User: Which surface of the sigma 54 modulation protein / S30EA ribosomal protein from Rubellimicrobium does this minibinder cover?

Target: MFMQIQINSGDNVTLDASTALHIEEQIRGILARFEDSLTRIEIHLSDDSAARSTDSDIRCAIEARPAGLDPLGVTHLAGDPLEAALGAGRKMARQLDSVLGRRSETKGGDSIRGGGA

Starting binder: SRELEENRRERREIFEKGLREGEKEAAEKYRGEEREIFLEAFGQLESSFEKLSKRLDEALKKGEISDERAPALLERAVEIAFQQARQKVERRRQ

The predicted pose of the binder on its target:
């Protein structure tokens, strides 16, 4: 059973279905080794540049709810939605490693990081 | 090639079915402004089909995905388009 990934985009972010699909597939790959601990991932994309001129204006926030734990959230800024999502995904993976006890030799999936293709 | 052409036909059929289902949902579930919002958001699928289909063609030619996987990915893209369109209507209601 694969974890559910939901992508929400703000009004100022145009996200075609091809890009949204690609983001979903990449995040599933990055978080694949945590799939037994996660049932749902929420991805929120927004364009923070509406009132500013910067090259890193797309914000991606990822929220995960690991079983039996408080929700986790991360954010990342980048120049486009895919890069913002990848950065946020990598941050979430690091946070999940910390919270779920990678240094206590996690049972089930310690070597499957990034193999979600 | 013949196999690639068959895959393209299958993907086009999936896309066209998705468009019909989106129009049906718009007519059955929404009225007025909400219907317009749904249809405008769902129309992003139509504009992205060519781009996605080109990406799938290249992946098939390189052997990076299977013949079965490419139509499945297009089906998933249609599902995402429905999700996004429904989210836009729901956001308007709030």
């Amino acid at each position: 059973m694969f974890m559910q990934i939901q992508i929400n985009s703000g009004d100022n972010v145009t996200l075609d279905a091809s890009t949204a699909l690609h983001i979903e597939e990449q995040i599933r790959g990055i978080l694949a080794r945590f799939e037994d601990s996660l049932t749902r991932i929420e991805i929120h994309l927004s364009d923070d540049s509406a009132a500013r001129s910067t090259d890193s204006d797309i914000r991606c926030a990822i929220e995960a709810r690991p079983a039996g734990l408080d929700p986790l959230g991360v954010t990342h800024l980048a120049g486009d939605p895919l890069e913002a999502a990848l950065g946020a995904g990598r941050k979430m993976a690091r946070q999940l490693d910390s919270v779920l006890g990678r240094r206590s030799e996690t049972k089930g999936g310690d070597s499957i990081r990034g193999g979600g293709a | 090639s013949r196999e690639l052409e068959e895959n393209r036909r299958e993907r086009r059929e999936i896309f066209e079915k998705g468009l019909r289902e989106g129009e049906k949902e718009a007519a059955e579930k929404y009225r007025g402004e909400e219907r317009e919002i749904f249809l405008e958001a769902f129309g992003q699928l139509e504009s992205s089909f060519e781009k996605l289909s080109k990406r799938l063609d290249e992946a098939l030619k390189k052997g990076e995905i299977s013949d079965e996987r490419a139509p499945a990915l297009l089906e998933r893209a249609v599902e995402i388009a429905f999700q996004q369109a429904r989210q836009k209507v729901e956001r308007r209601r709030q």

Reply: It covers a helix (A17 to E25), a strand (I5 to S9) and the loop between them, using its own second and third helices. All structures and binding effects here are computed, not measured.

User: With the starting binder as the template, what do S48K, K51S and R55H do?

Reply: They are predicted to weaken binding greatly. In the template, S48 rests against target D16, K51 forms a salt bridge with it, and R55 hydrogen-bonds to target S18. The candidate has no reliable pose, so its contacts are unknown.

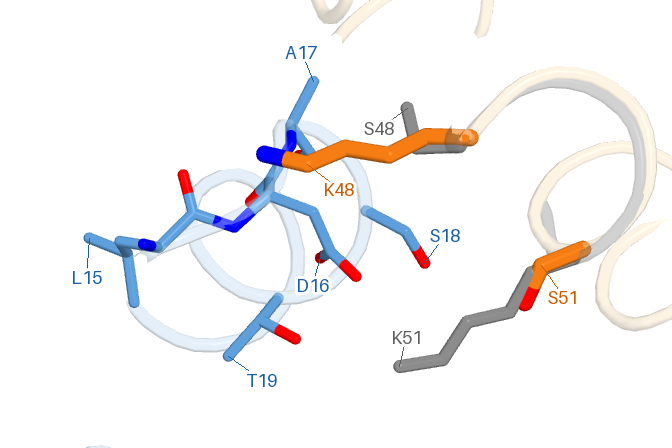
S48K and K51S overlaid on the template pose near target D16 and S18, with old side chains gray, new ones orange and target residues blue. Here and below, any dashes link polar atoms that lie close in one sampled model; the description keeps to bonds found in a majority of the models.

User: And K51E, S53N and R55A?

Reply: This candidate comes out behind in the prediction. Its placement is uncertain, but glutamate may repel target D16, and alanine cannot keep arginine's hydrogen bond. S53 has no stable contact to lose.

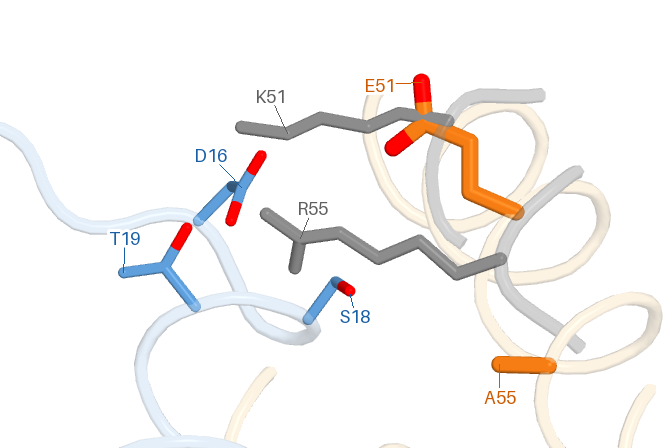
K51E and R55A near target D16 and S18.

User: What about R55T, R69N and Q87T?

Reply: The result is far inferior by the score. R69 pairs with target E25, and Q87 hydrogen-bonds to target N8 and the I7 backbone. Shorter side chains may not reach, though no dependable pose confirms this.

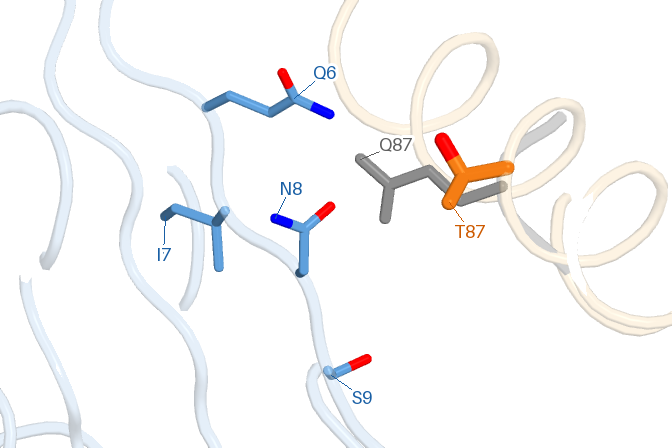
Q87T overlaid on the template pose beside target I7 and N8.

User: Suppose R55T and Q87T come with K88R instead?

Reply: That is predicted to destabilize the complex, again without a clear pose. K88 only grazes target D11, so the lost reach at 55 and 87 is a plausible cause.

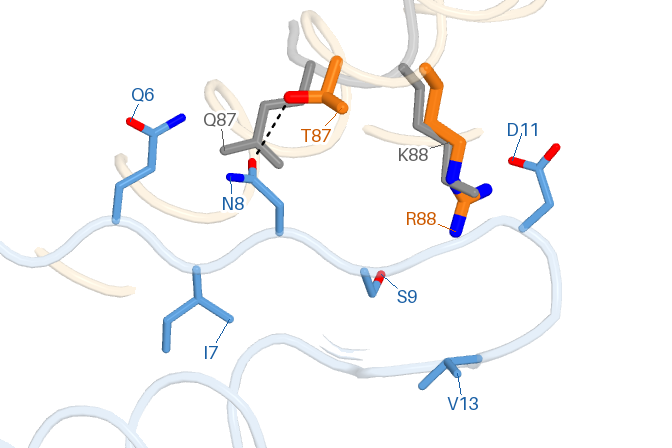
Q87T and K88R near target N8 and D11.

User: How do R69S and R91K fare?

Reply: They come out behind in the prediction, with the pose unresolved. R91 pairs with target D11 and hydrogen-bonds to the S9 backbone. Lysine keeps the charge but may not manage both, while serine gives up the charge facing target E25.

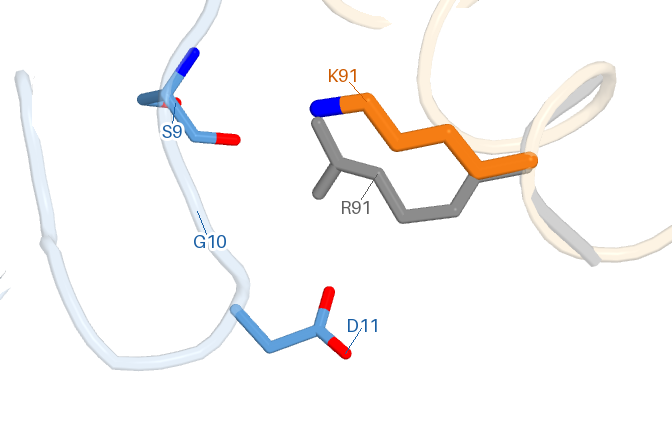
R91K overlaid on the template pose by target S9, G10 and D11.

User: What happens with L73R, I80L and K88E?

Reply: Predicted binding weakens sharply. L73 sits against target L21, and I80 against target A20 and L21. Adding charge and altering shape may spoil this nonpolar patch, but the candidate cannot be placed reliably.

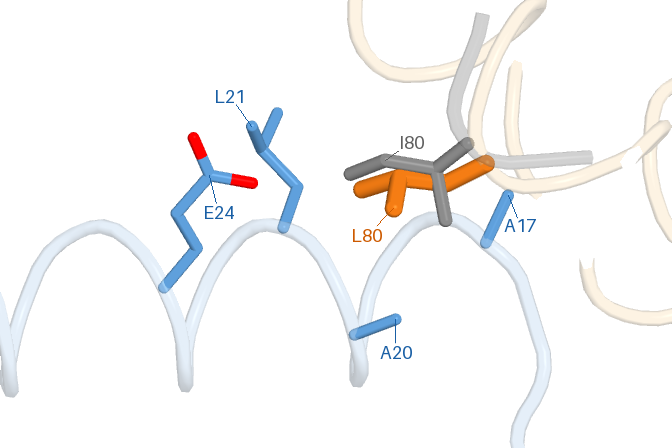
I80L near target A20 and L21.

User: And L52F with R76I?

Reply: The pair is far inferior by the score and leaves the pose in doubt. Both original residues touch target L21, and R76 also pairs with target E24. Isoleucine cannot form that bridge, and phenylalanine may crowd the patch.

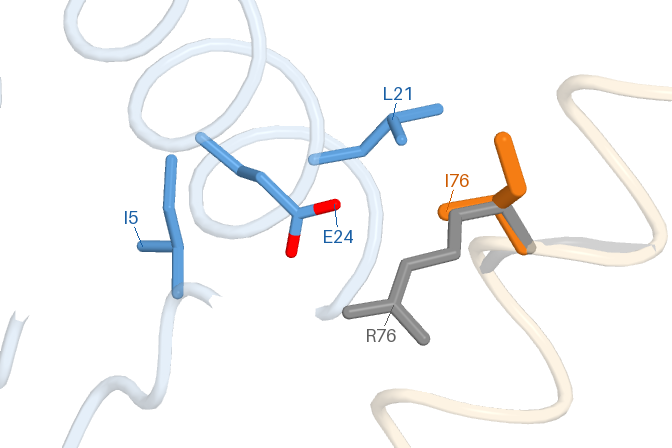
R76I overlaid on the template pose near target L21 and E24.

User: What do L45K, S48A and K51E give?

Reply: They are predicted to destabilize the complex. L45 only brushes target A17. Placing an acid opposite target D16 is again a suspect, though there is no trustworthy pose to check.

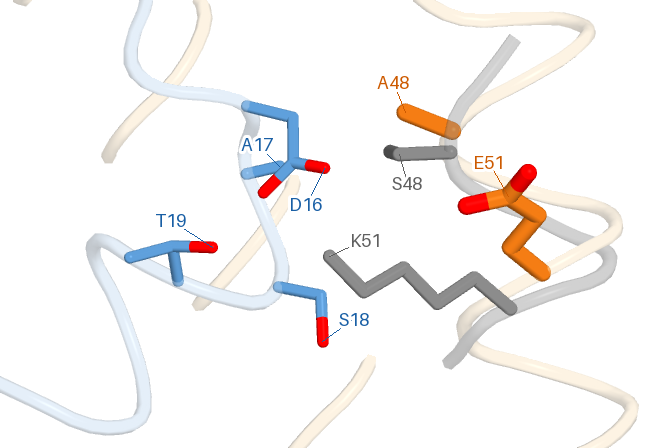
S48A and K51E near target D16 and A17.

User: How about S48N, S53L and R55E?

Reply: This candidate is inferior by the score, with no settled pose. Asparagine enlarges the residue beside target D16, and glutamate replaces the hydrogen-bond donor for target S18. Either could matter.

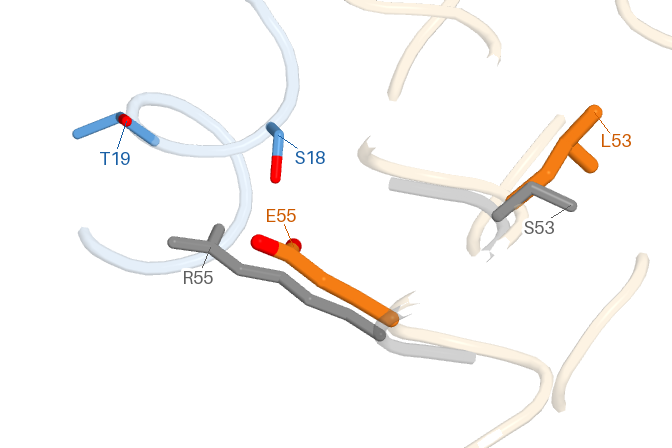
R55E and S53L overlaid on the template pose, with target S18 and T19.

User: And L73F with I80H?

Reply: They come out far behind in the prediction. Rings replace two aliphatic side chains on target L21 and may fit poorly, although the new arrangement is uncertain.

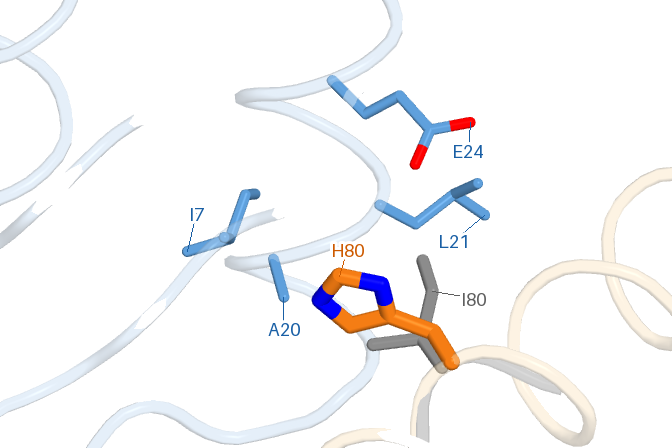
I80H overlaid on the template pose near target A20 and L21.

User: What about L52F, Q84Y and R91N?

Reply: They are predicted to destabilize the complex severely, and no firm pose emerges. Tyrosine adds bulk where Q84 skims target L15 and A20, asparagine removes the charge facing target D11, and the ring at 52 may again crowd target L21.

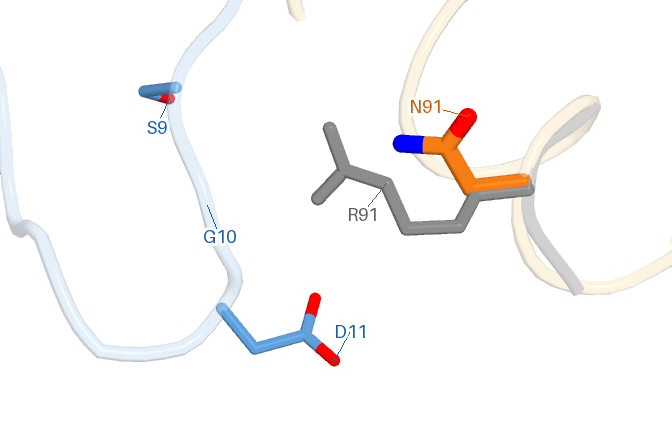
R91N overlaid on the template pose by target S9, G10 and D11.

User: What do Q44D, R69K and A77L do?

Reply: They are predicted to strengthen binding greatly, and this candidate becomes the template. A77 hardly reaches target A17 and L21, whereas leucine nestles against both and S18. Binder S48 gains a hydrogen bond to the S18 backbone, and I80 now meets target A17. Neither D44 nor K69 holds a stable contact, and the R55 bond to S18 disappears. Leucine filling a gap is the likeliest explanation, though it is not tested alone.

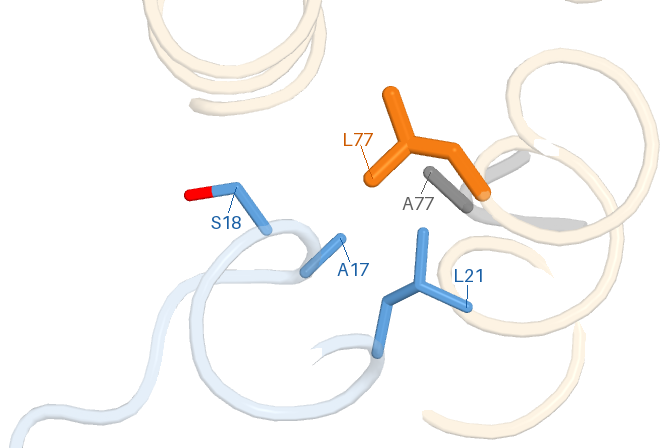
A77L against target A17, S18 and L21.

User: On that template, how do A81L and Q84V fare?

Reply: They are far inferior by the score. L81 gains packing on target A17, but valine loses the hydrogen bond Q84 makes to the target's L15 backbone. Binder S48 also lets go of target S18. These losses seem to outweigh the packing and a new bridge from K69 to target E25.

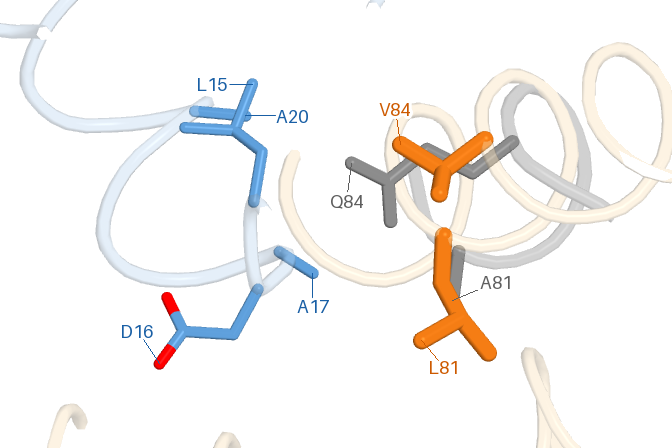
Q84V and A81L near target L15 and A17.

User: And S48P with A81Q?

Reply: Predicted binding weakens. Proline still touches target S18 but loses serine's hydrogen bonds to the A17 and S18 backbone, and it may distort the binder helix. The K51 bridge to target D16 also goes, while Q81, like alanine, only grazes target A17.

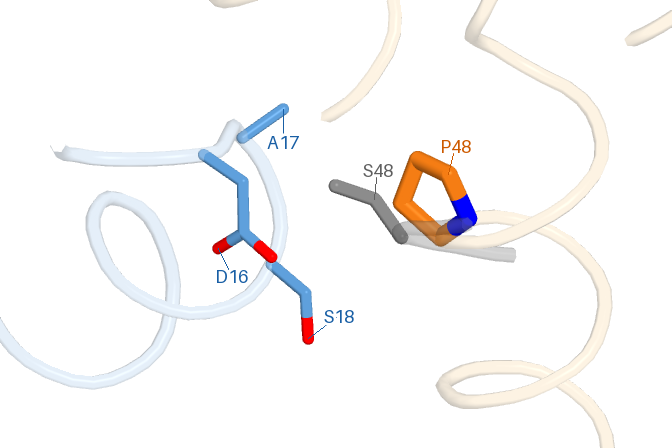
S48P beside target D16, A17 and S18.

User: What about L73M and Q87F?

Reply: They come out behind in the prediction. Methionine makes only light contact, as leucine does in this template. Phenylalanine lies against target N8 and S9 but loses glutamine's hydrogen bonds, and R91 loses its bond to the S9 backbone. This strand appears to prefer polar partners.

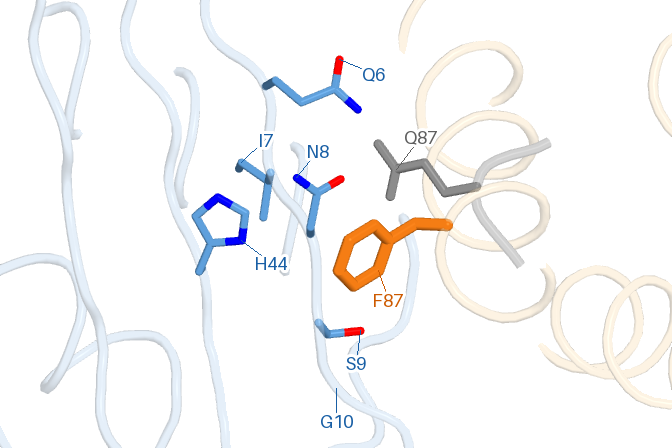
Q87F by target I7, N8 and S9.

User: How do D44Y, K51A and I80L do?

Reply: They are predicted to destabilize the complex strongly. Alanine removes the bridge to target D16, which Y44 merely brushes, and Q84 loses its bond to target L15. L80 touches the same residues as isoleucine, so the lost polar contacts are the more visible explanation.

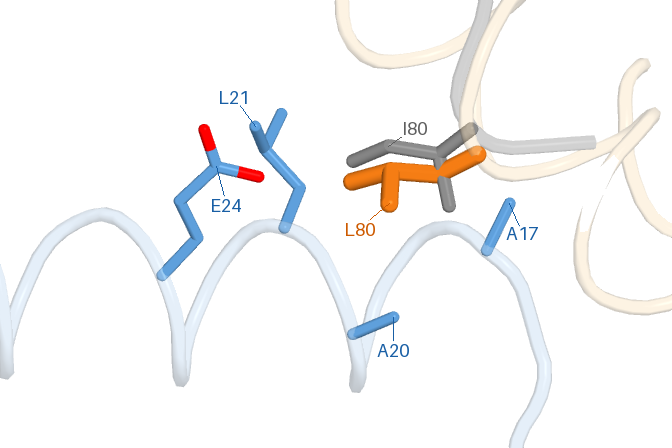
I80L against target A17, A20 and L21.

User: And L77F with Q84N?

Reply: This candidate is far inferior by the score. Phenylalanine keeps target A17 and S18 but loses L21, and the shorter asparagine misses target L15. Bonds from S48 and Q87 to the target backbone vanish too, suggesting a shifted fit that a regained K69 bridge to target E25 cannot offset.

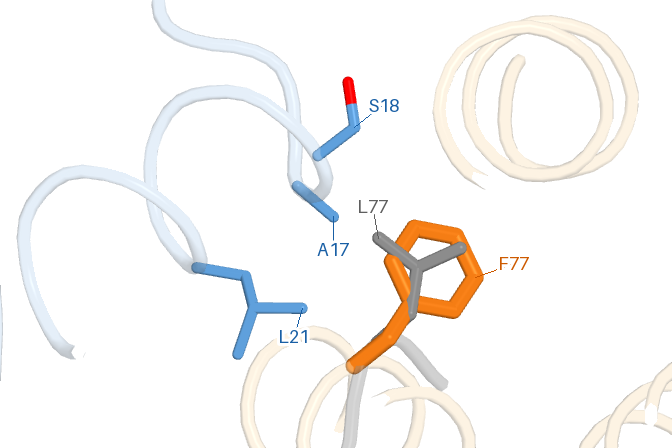
L77F near target A17, S18 and L21.

User: What do S48K and L77I give?

Reply: They come out far behind in the prediction, with no reliable pose. Lysine may be too long for serine's place against target A17 and S18, and isoleucine, branching nearer the backbone, may fill leucine's space poorly.

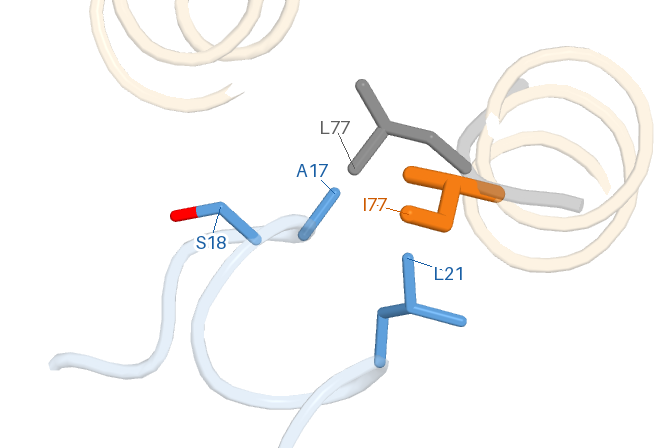
L77I overlaid on the template pose near target A17, S18 and L21.

User: And D44Q with P71R?

Reply: The pair is superior by the score and becomes the template. The restored glutamine hydrogen-bonds to the target's A17 backbone, where aspartate has no stable contact. Position 71 has none before or after. The new bond may explain the gain, though replacing proline could also steady the binder's third helix.

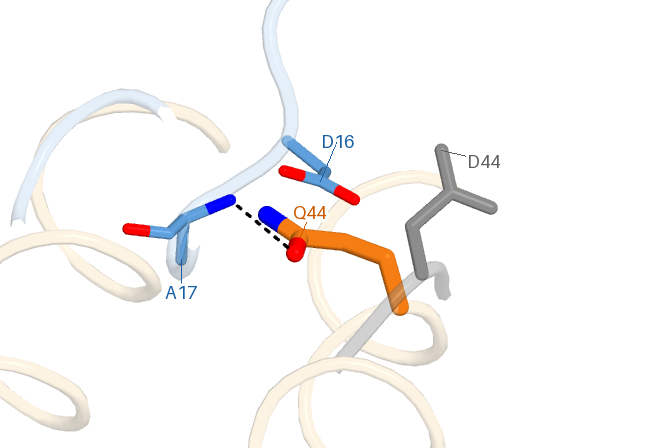
D44Q beside target D16 and A17.

User: Which design is best overall?

Reply: This latest candidate, which carries R69K, P71R and A77L. It is far superior to the start by the score, and its interface is predicted with confidence.

Final binder: SRELEENRRERREIFEKGLREGEKEAAEKYRGEEREIFLEAFGQLESSFEKLSKRLDEALKKGEISDEKARALLERLVEIAFQQARQKVERRRQ

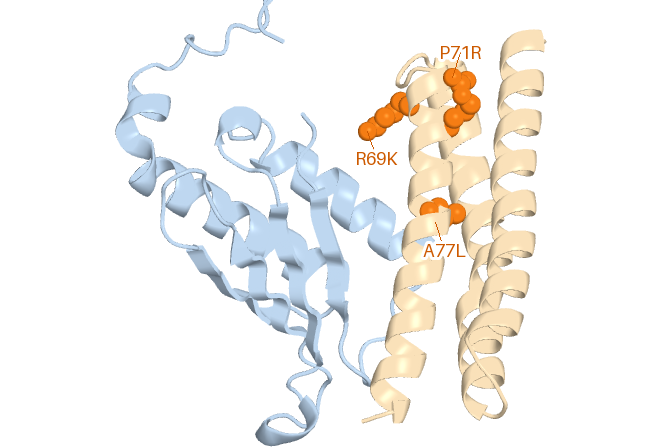
The whole final complex, with the target pale blue, the binder pale orange and side chains that differ from the start as orange spheres.

User: What does this target want from a binder?

Reply: The predictions favor an aliphatic core of binder L52, L73, L77 and I80 around target L21, with the last two also covering A17. Around it, they favor hydrogen bonds to the target backbone from a small serine at 48 and glutamines at 44 and 84, with Q87 bonding to target N8 and R55 to H22. Positive K51, R76 and R91 meet target D16, E24 and D11, while a bridge to E25 appears dispensable.

Since the changes come in groups, individual roles remain inferences. The predictions argue against rings or charge in the core, an acid facing target D16, bulk or proline at 48, and shorter or nonpolar replacements for the glutamines at 84 and 87.